# Design review: a minibinder for a RapZ C-terminal domain-containing protein

The target was a RapZ C-terminal domain-containing protein from Bacteroidota.

Target sequence: MGEVFVFDCRGILNPGREEIYKTKTGKDIEVIQYLESKTKMPEFLRHVFDVVDTQVEDFLQRGFEDMMISFGCTGGQHRSVYAAERTAAHLRDKYGIEHIDVLHMEQSPHDRNRSFGGQL

Starting binder: QFADALSDSRRRRILIMDLDGVFTDEVLDRFAQIVARWLRRYGVDDYRFERRNNVYLFYPEDADRRSFSFDEFQELMDELRDLLEEVRRERRRR

Predicted complex (target, then binder):
Amino acid sequence: MGEVFVFDCRGILNPGREEIYKTKTGKDIEVIQYLESKTKMPEFLRHVFDVVDTQVEDFLQRGFEDMMISFGCTGGQHRSVYAAERTAAHLRDKYGIEHIDVLHMEQSPHDRNRSFGGQL
Amino acid sequence: QFADALSDSRRRRILIMDLDGVFTDEVLDRFAQIVARWLRRYGVDDYRFERRNNVYLFYPEDADRRSFSFDEFQELMDELRDLLEEVRRERRRR
Repeated sequence: MGEVFVFDCRGILNPGREEIYKTKTGKDIEVIQYLESKTKMPEFLRHVFDVVDTQVEDFLQRGFEDMMISFGCTGGQHRSVYAAERTAAHLRDKYGIEHIDVLHMEQSPHDRNRSFGGQL
Repeated sequence: QFADALSDSRRRRILIMDLDGVFTDEVLDRFAQIVARWLRRYGVDDYRFERRNNVYLFYPEDADRRSFSFDEFQELMDELRDLLEEVRRERRRR
């Protein structure tokens, strides 16, 4: 059976409390740098990856099944946007998984197509 | 015996959902009900729901483990998408 994970980002410091980030999203390098250097996001994602990687490796050994990973937050388009994109990048980079869809439910179609600034 | 796993690789996909702006305890409960109903529809009646450090896990008991086809998984995704659209509409009415 495939796994369903839901991760709660609401406890991570909200970049949207700073005026300079209110018009930006978790795909913009300024927000990415803030989350990675000024918040607990790196520690949070380390735990996310520990859980997710364990299940992914099991699927690869015995036949890969479907997996759904959700990230939740209260708004601003920062924390869960970043977490979703970083997790997708992690799985692609570490395991070579090509069939990963990332859905940003509250972004416009235009914003969904913007590049993730990522691994600078 | 394991050749079938290779033929099924295109059914194996990872969906990552960003629920920013819609995530509440009510929405999470509605999510859980949809997942549970979907599991029951396909014969998975014995499952556990666990909350661990802001992670919510749904998994079947050993006797009910099975693989899902692409269409079965897509059905779950469609229902969850419909929920999120409904939640979005409810928020706009407020």

Every structure and binding change described here was computed by a model, not measured.

## 1. M17L/N54E

By the model's reckoning, M17L/N54E bound about as well as the starting design, which remained the working design. In the binder's first strand, L17 kept methionine's contacts with target M68 and S70 and added L103, a conservative hydrophobic exchange. In a loop, E54 gave up asparagine's backbone hydrogen bond to target D8 and lay against F44 instead. The gains and losses may have offset each other.

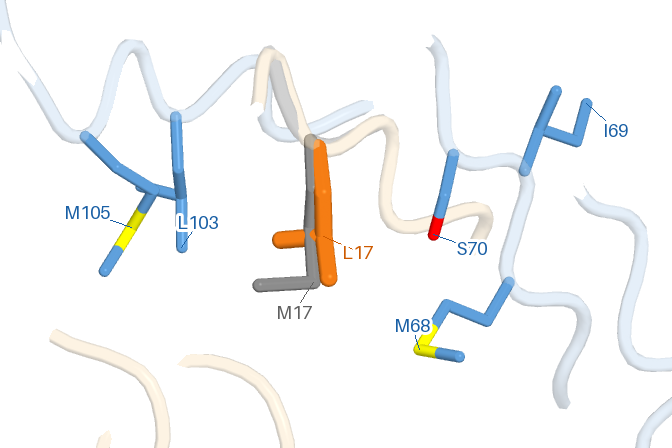
M17L near target M68, S70 and L103, with the old side chain gray, the new one orange and target residues blue. Throughout, dashed lines are the polar contacts of just the one model drawn; a bond that most other predictions lack is treated as absent in the text.

## 2. R13Y

Predicted binding after R13Y was essentially unchanged, and the mutation was not kept. R13, in the first strand, had made a backbone hydrogen bond with target M67. Tyrosine preserved it, bonded to E65 and D101, and rested against H99. These extra contacts brought no evident advantage.

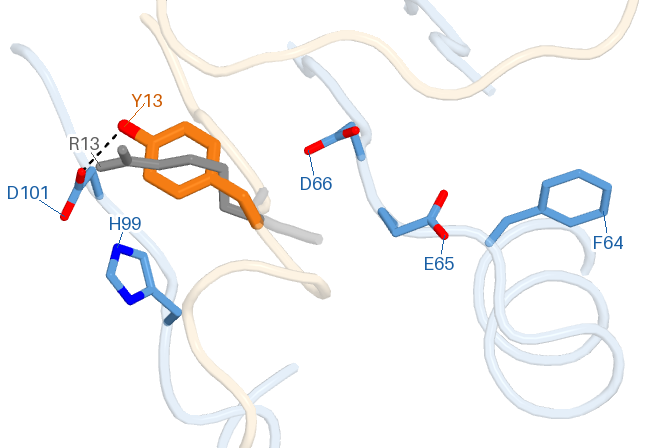
R13Y with target E65, H99 and D101.

## 3. A5G/F68L

With A5G/F68L, modelled binding stayed put, as did the working design. Position 5, in the binder's first helix, had no lasting target contact as either residue. Loop residue 68 met target M1 as both phenylalanine and leucine, suggesting that this contact did not need an aromatic ring.

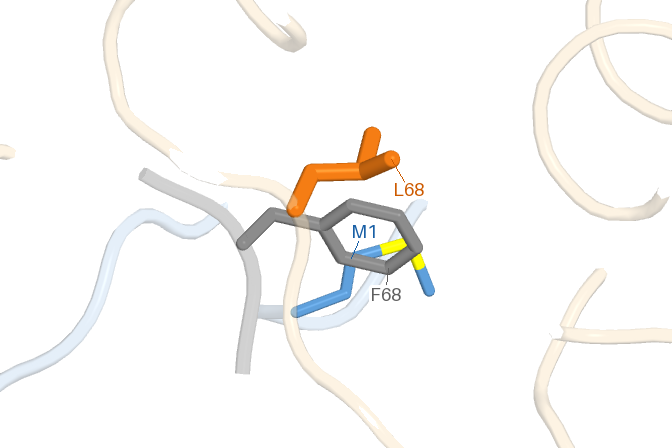
F68L beside target M1, with the old binder laid onto the new pose.

## 4. F73M

The prediction placed F73M level with the working design, and it was not adopted. F73, in the binder's third helix, had rested against target D66. The variant's pose was too uncertain to say whether the more flexible methionine did the same.

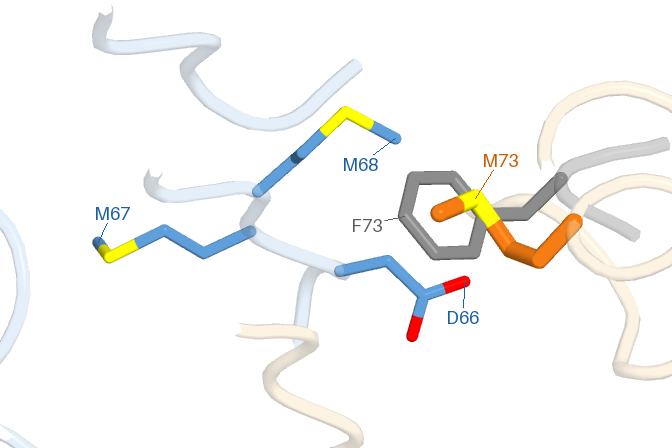
F73M near target D66, M67 and M68.

## 5. R12G

The expected effect of R12G on affinity was beneficial, and it entered the working design. R12, in the loop before the first strand, had leaned on target G63, whereas glycine only grazed F64, E65, D66 and H99. Elsewhere, binder Y47 gained hydrogen bonds to the backbone of target M1 and G2, while binder L39 and P60 lost contact with M1. A small, flexible residue may have eased the strand's entry between the target's loops.

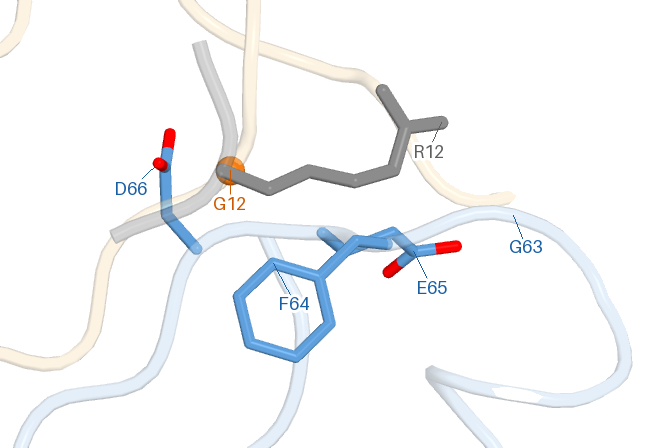
R12G beside target G63, F64, E65 and D66.

## 6. I16V

The model judged I16V a weaker binder than the working design, so isoleucine stayed. From the first strand, I16 had reached target F71, A84, T87, A88 and I100. Valine kept the backbone bonds to D101 and L103 but, one carbon shorter, lost T87, A88 and I100. It probably underfilled this largely hydrophobic pocket between the target's sheet and helix.

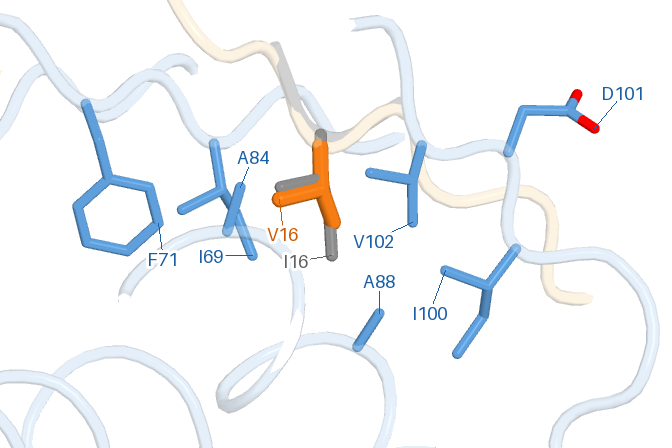
I16V among target F71, A84, A88 and I100.

## 7. Y59W/P60K/R65Y

Computed binding after Y59W/P60K/R65Y fell sharply, and the set was dropped. In the binder's third strand, Y59 had touched target E3, while P60 had no stable contact. Loop residue R65 had formed a salt bridge with target E65, which tyrosine cannot replace. Added bulk or the loss of proline's rigidity could also have mattered, but no reliable pose emerged and no single mutation could be blamed.

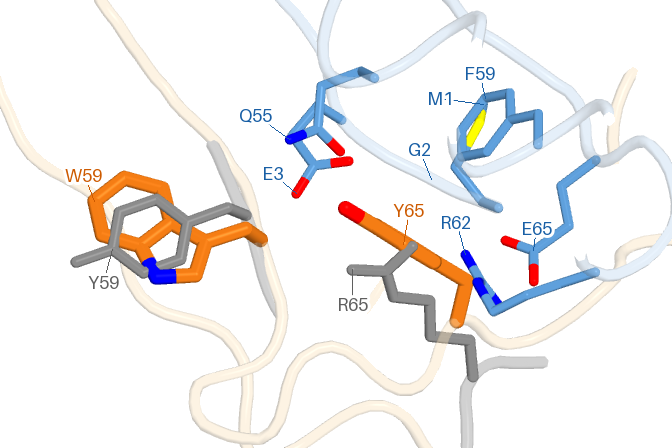
R65Y and Y59W near target E3, R62 and E65, with the variant laid onto the earlier design's pose.

## 8. V22A/V35Q/F73I

With V22A/V35Q/F73I, predicted binding went down steeply, and none was retained. Binder loop residue V22 had only brushed target C73, V35 in the second helix had no persistent target contact, and F73 had met target M1 and M68. The model could not place the variant with confidence. Polar glutamine or beta-branched isoleucine might have unsettled the binder's helices, but the cause remained unresolved.

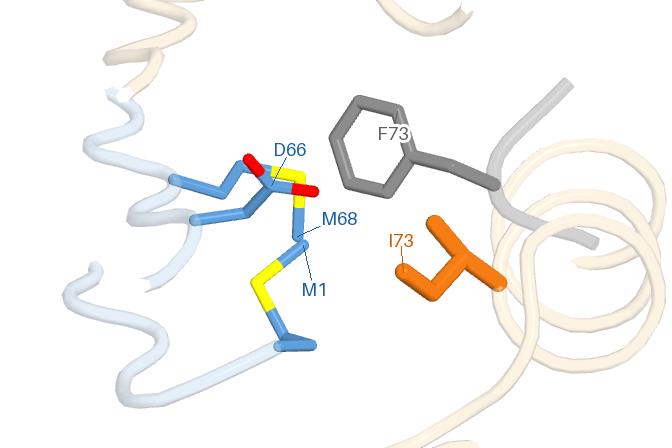
F73I near target M1, D66 and M68.

## 9. Y47I/Y59R

Modelling put Y47I/Y59R on a par with the working design, which stood. In the binder's second strand, isoleucine lost tyrosine's hydrogen bonds to the backbone of target M1 and G2. R59 kept its predecessor's contact with target E3 and added a salt bridge. The new charge pair may have compensated, or neither interaction counted for much.

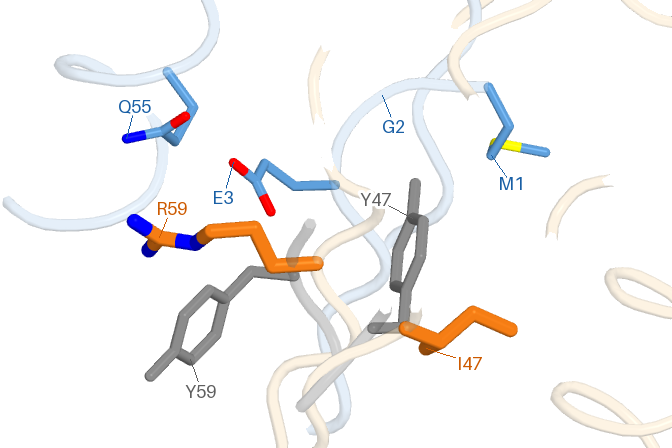
Y47I and Y59R near target M1, G2 and E3.

## 10. F58Y

The predicted effect of F58Y on affinity was detrimental, and it was set aside. F58, in the third strand, had lain against target V4 and shared a backbone hydrogen bond with it. Tyrosine made only glancing contact with E3 and V4, and binder L28 lost target V6. The added hydroxyl probably suited this nonpolar patch poorly and disturbed the strand pairing.

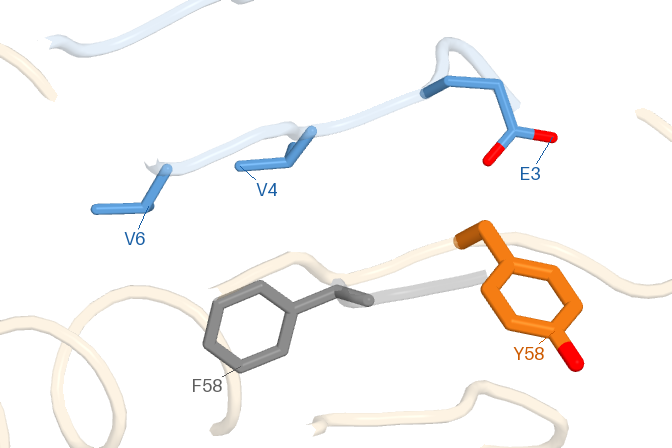
F58Y beside target E3, V4 and V6.

## 11. I14M

By the model's estimate, I14M bound more weakly than the working design and was not kept. I14, in the first strand, had nestled against target F64, L91 and I97. Methionine retained I97 and the backbone bonds to H99 and D101, but traded F64 and L91 for F59, M67 and I100. Isoleucine's branched shape, which favors strands, may have fitted better than a long, flexible chain.

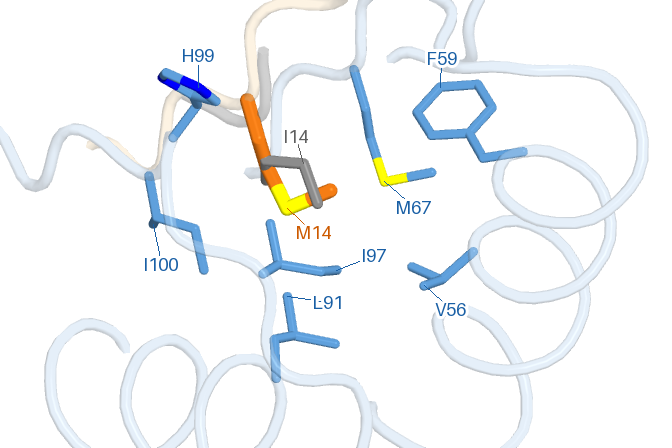
I14M among target F59, M67, L91, I97 and I100.

## 12. M17V/F58I/Y59R

Modelled binding after M17V/F58I/Y59R improved, and all three joined the working design. V17 kept methionine's backbone bonds and its contacts with target M68 and S70, and added M105. I58 held the backbone bond to target V4, though with less side-chain contact than phenylalanine. R59 again formed a salt bridge with target E3.

Two beta-branched residues may have steadied the binder's strands, but no mutation was tested alone. Binder Y47 lost its hydrogen bonds to the target, which suggested they were dispensable.

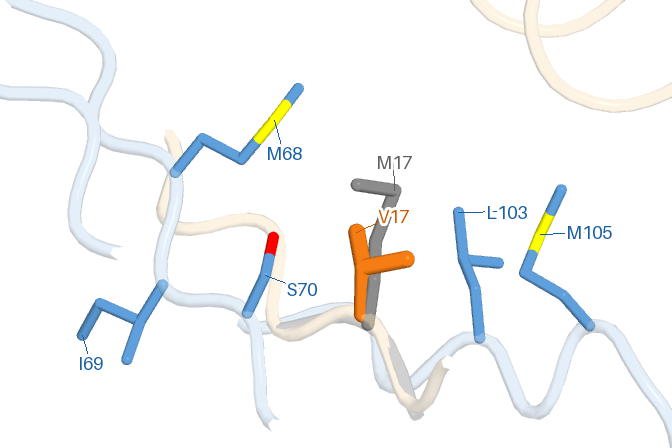
M17V with target M68, S70 and M105.

## 13. F23P

With F23P, computed binding went down, so phenylalanine remained. From the loop after the first strand, F23 had spanned target V6, D8, R10, G72 and C73 and made a backbone hydrogen bond with C73. Proline managed only a backbone bond to R10. It has neither a broad aromatic face nor an amide hydrogen, and binder V22 taking up a bond to C73 apparently did not make up the loss.

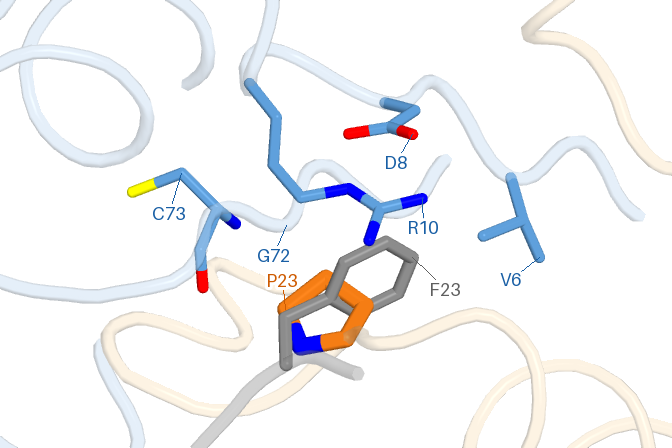
F23P with target V6, D8, R10, G72 and C73.

## 14. D8S/P60S/R66N

The prediction placed D8S/P60S/R66N below the working design, and the set was discarded. Binder position 8 had no steady target contact before or after. S60 touched target M1 where proline had touched G2, and loop residue N66 lost arginine's backbone bond to M1. Binder R65 picked up a bond to M1 but lost its salt bridge with target E3. This rearrangement around the target's N-terminus may have been responsible, though the mutations were not separated.

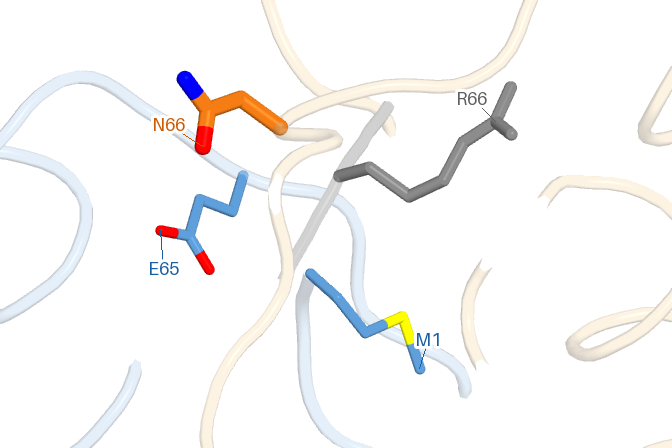
R66N near target M1 and E65.

## 15. D20G

The expected effect of D20G on affinity was favorable, and it was carried forward. D20, in the loop after the first strand, had hydrogen-bonded to target G75 and Q77. Glycine gave up those bonds and made a backbone bond with C73. Binder G21 switched its own bond from C73 to G75, and binder L19 gained contact with target S70 and F71. Glycine's freedom probably let the two backbones fit together better, without the cost of partly burying a charge.

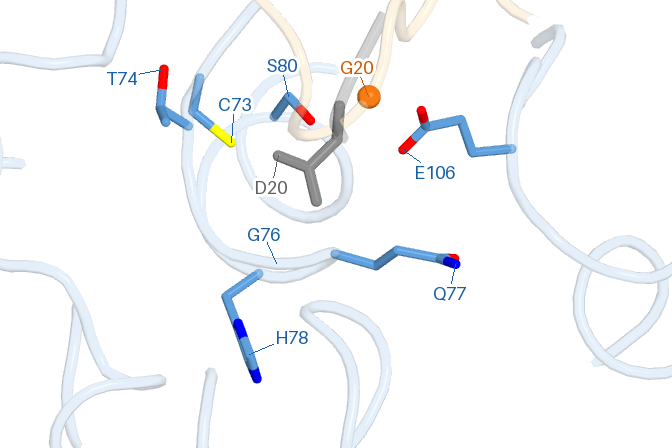
D20G beside target C73, T74, G76 and Q77.

## 16. D62R/F73L

By the model's reckoning, D62R/F73L was a stronger binder and became the working design. Binder loop residue D62 had formed a salt bridge with target R62. Arginine paired with target D58 instead, despite the like charge nearby. L73 kept phenylalanine's contact with target D66 but lost M1. Elsewhere, binder I14 reached target V56, F31 reached V4, and S67 bonded to the backbone of F64. The benefit could not be assigned to either mutation alone.

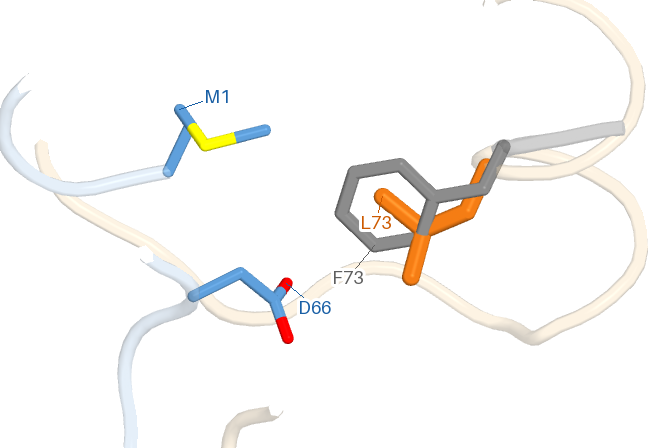
D62R/F73L, shown at F73L with target M1 and D66.

## The final design and what the target favors

The best design combined R12G, M17V, D20G, F58I, Y59R, D62R and F73L. It was predicted to bind far better than the start, with a confidently modelled interface.

Final binder: QFADALSDSRRGRILIVDLGGVFTDEVLDRFAQIVARWLRRYGVDDYRFERRNNVYLIRPERADRRSFSFDELQELMDELRDLLEEVRRERRRR

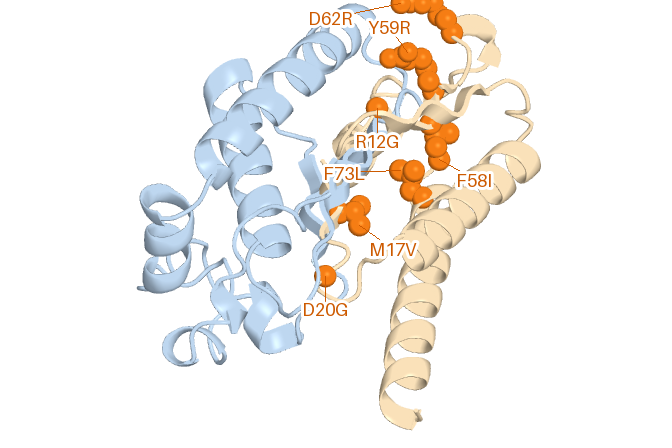
The final complex, with the target pale blue, the binder pale orange and side chains that differ from the start as orange spheres.

The predictions favored a binder that completed the target's sheet. Binder residues 13 to 19 paired with target M67 to F71 on one side and H99 to M105 on the other, while residues 54 to 58 paired with target V4 to D8. Isoleucine suited the hydrophobic pockets at binder positions 14 and 16, and phenylalanine at 23 covered the surface around target V6 and G72. Binder D18 hydrogen-bonded to target S80 and H104 but was never varied.

The clearest single gains came from glycine at binder positions 12 and 20, flanking the first strand. Valine at 17, isoleucine at 58, leucine at 73, and arginines at 59 and 62 facing target E3 and D58 were favored only in combinations.

The predictions argued against shortening binder I16, replacing I14 with methionine, adding a hydroxyl to F58 or putting proline at 23. The two sets that altered binder P60 together with R65 or R66 also fared poorly, and the set combining V22A, V35Q and F73I was among the most damaging.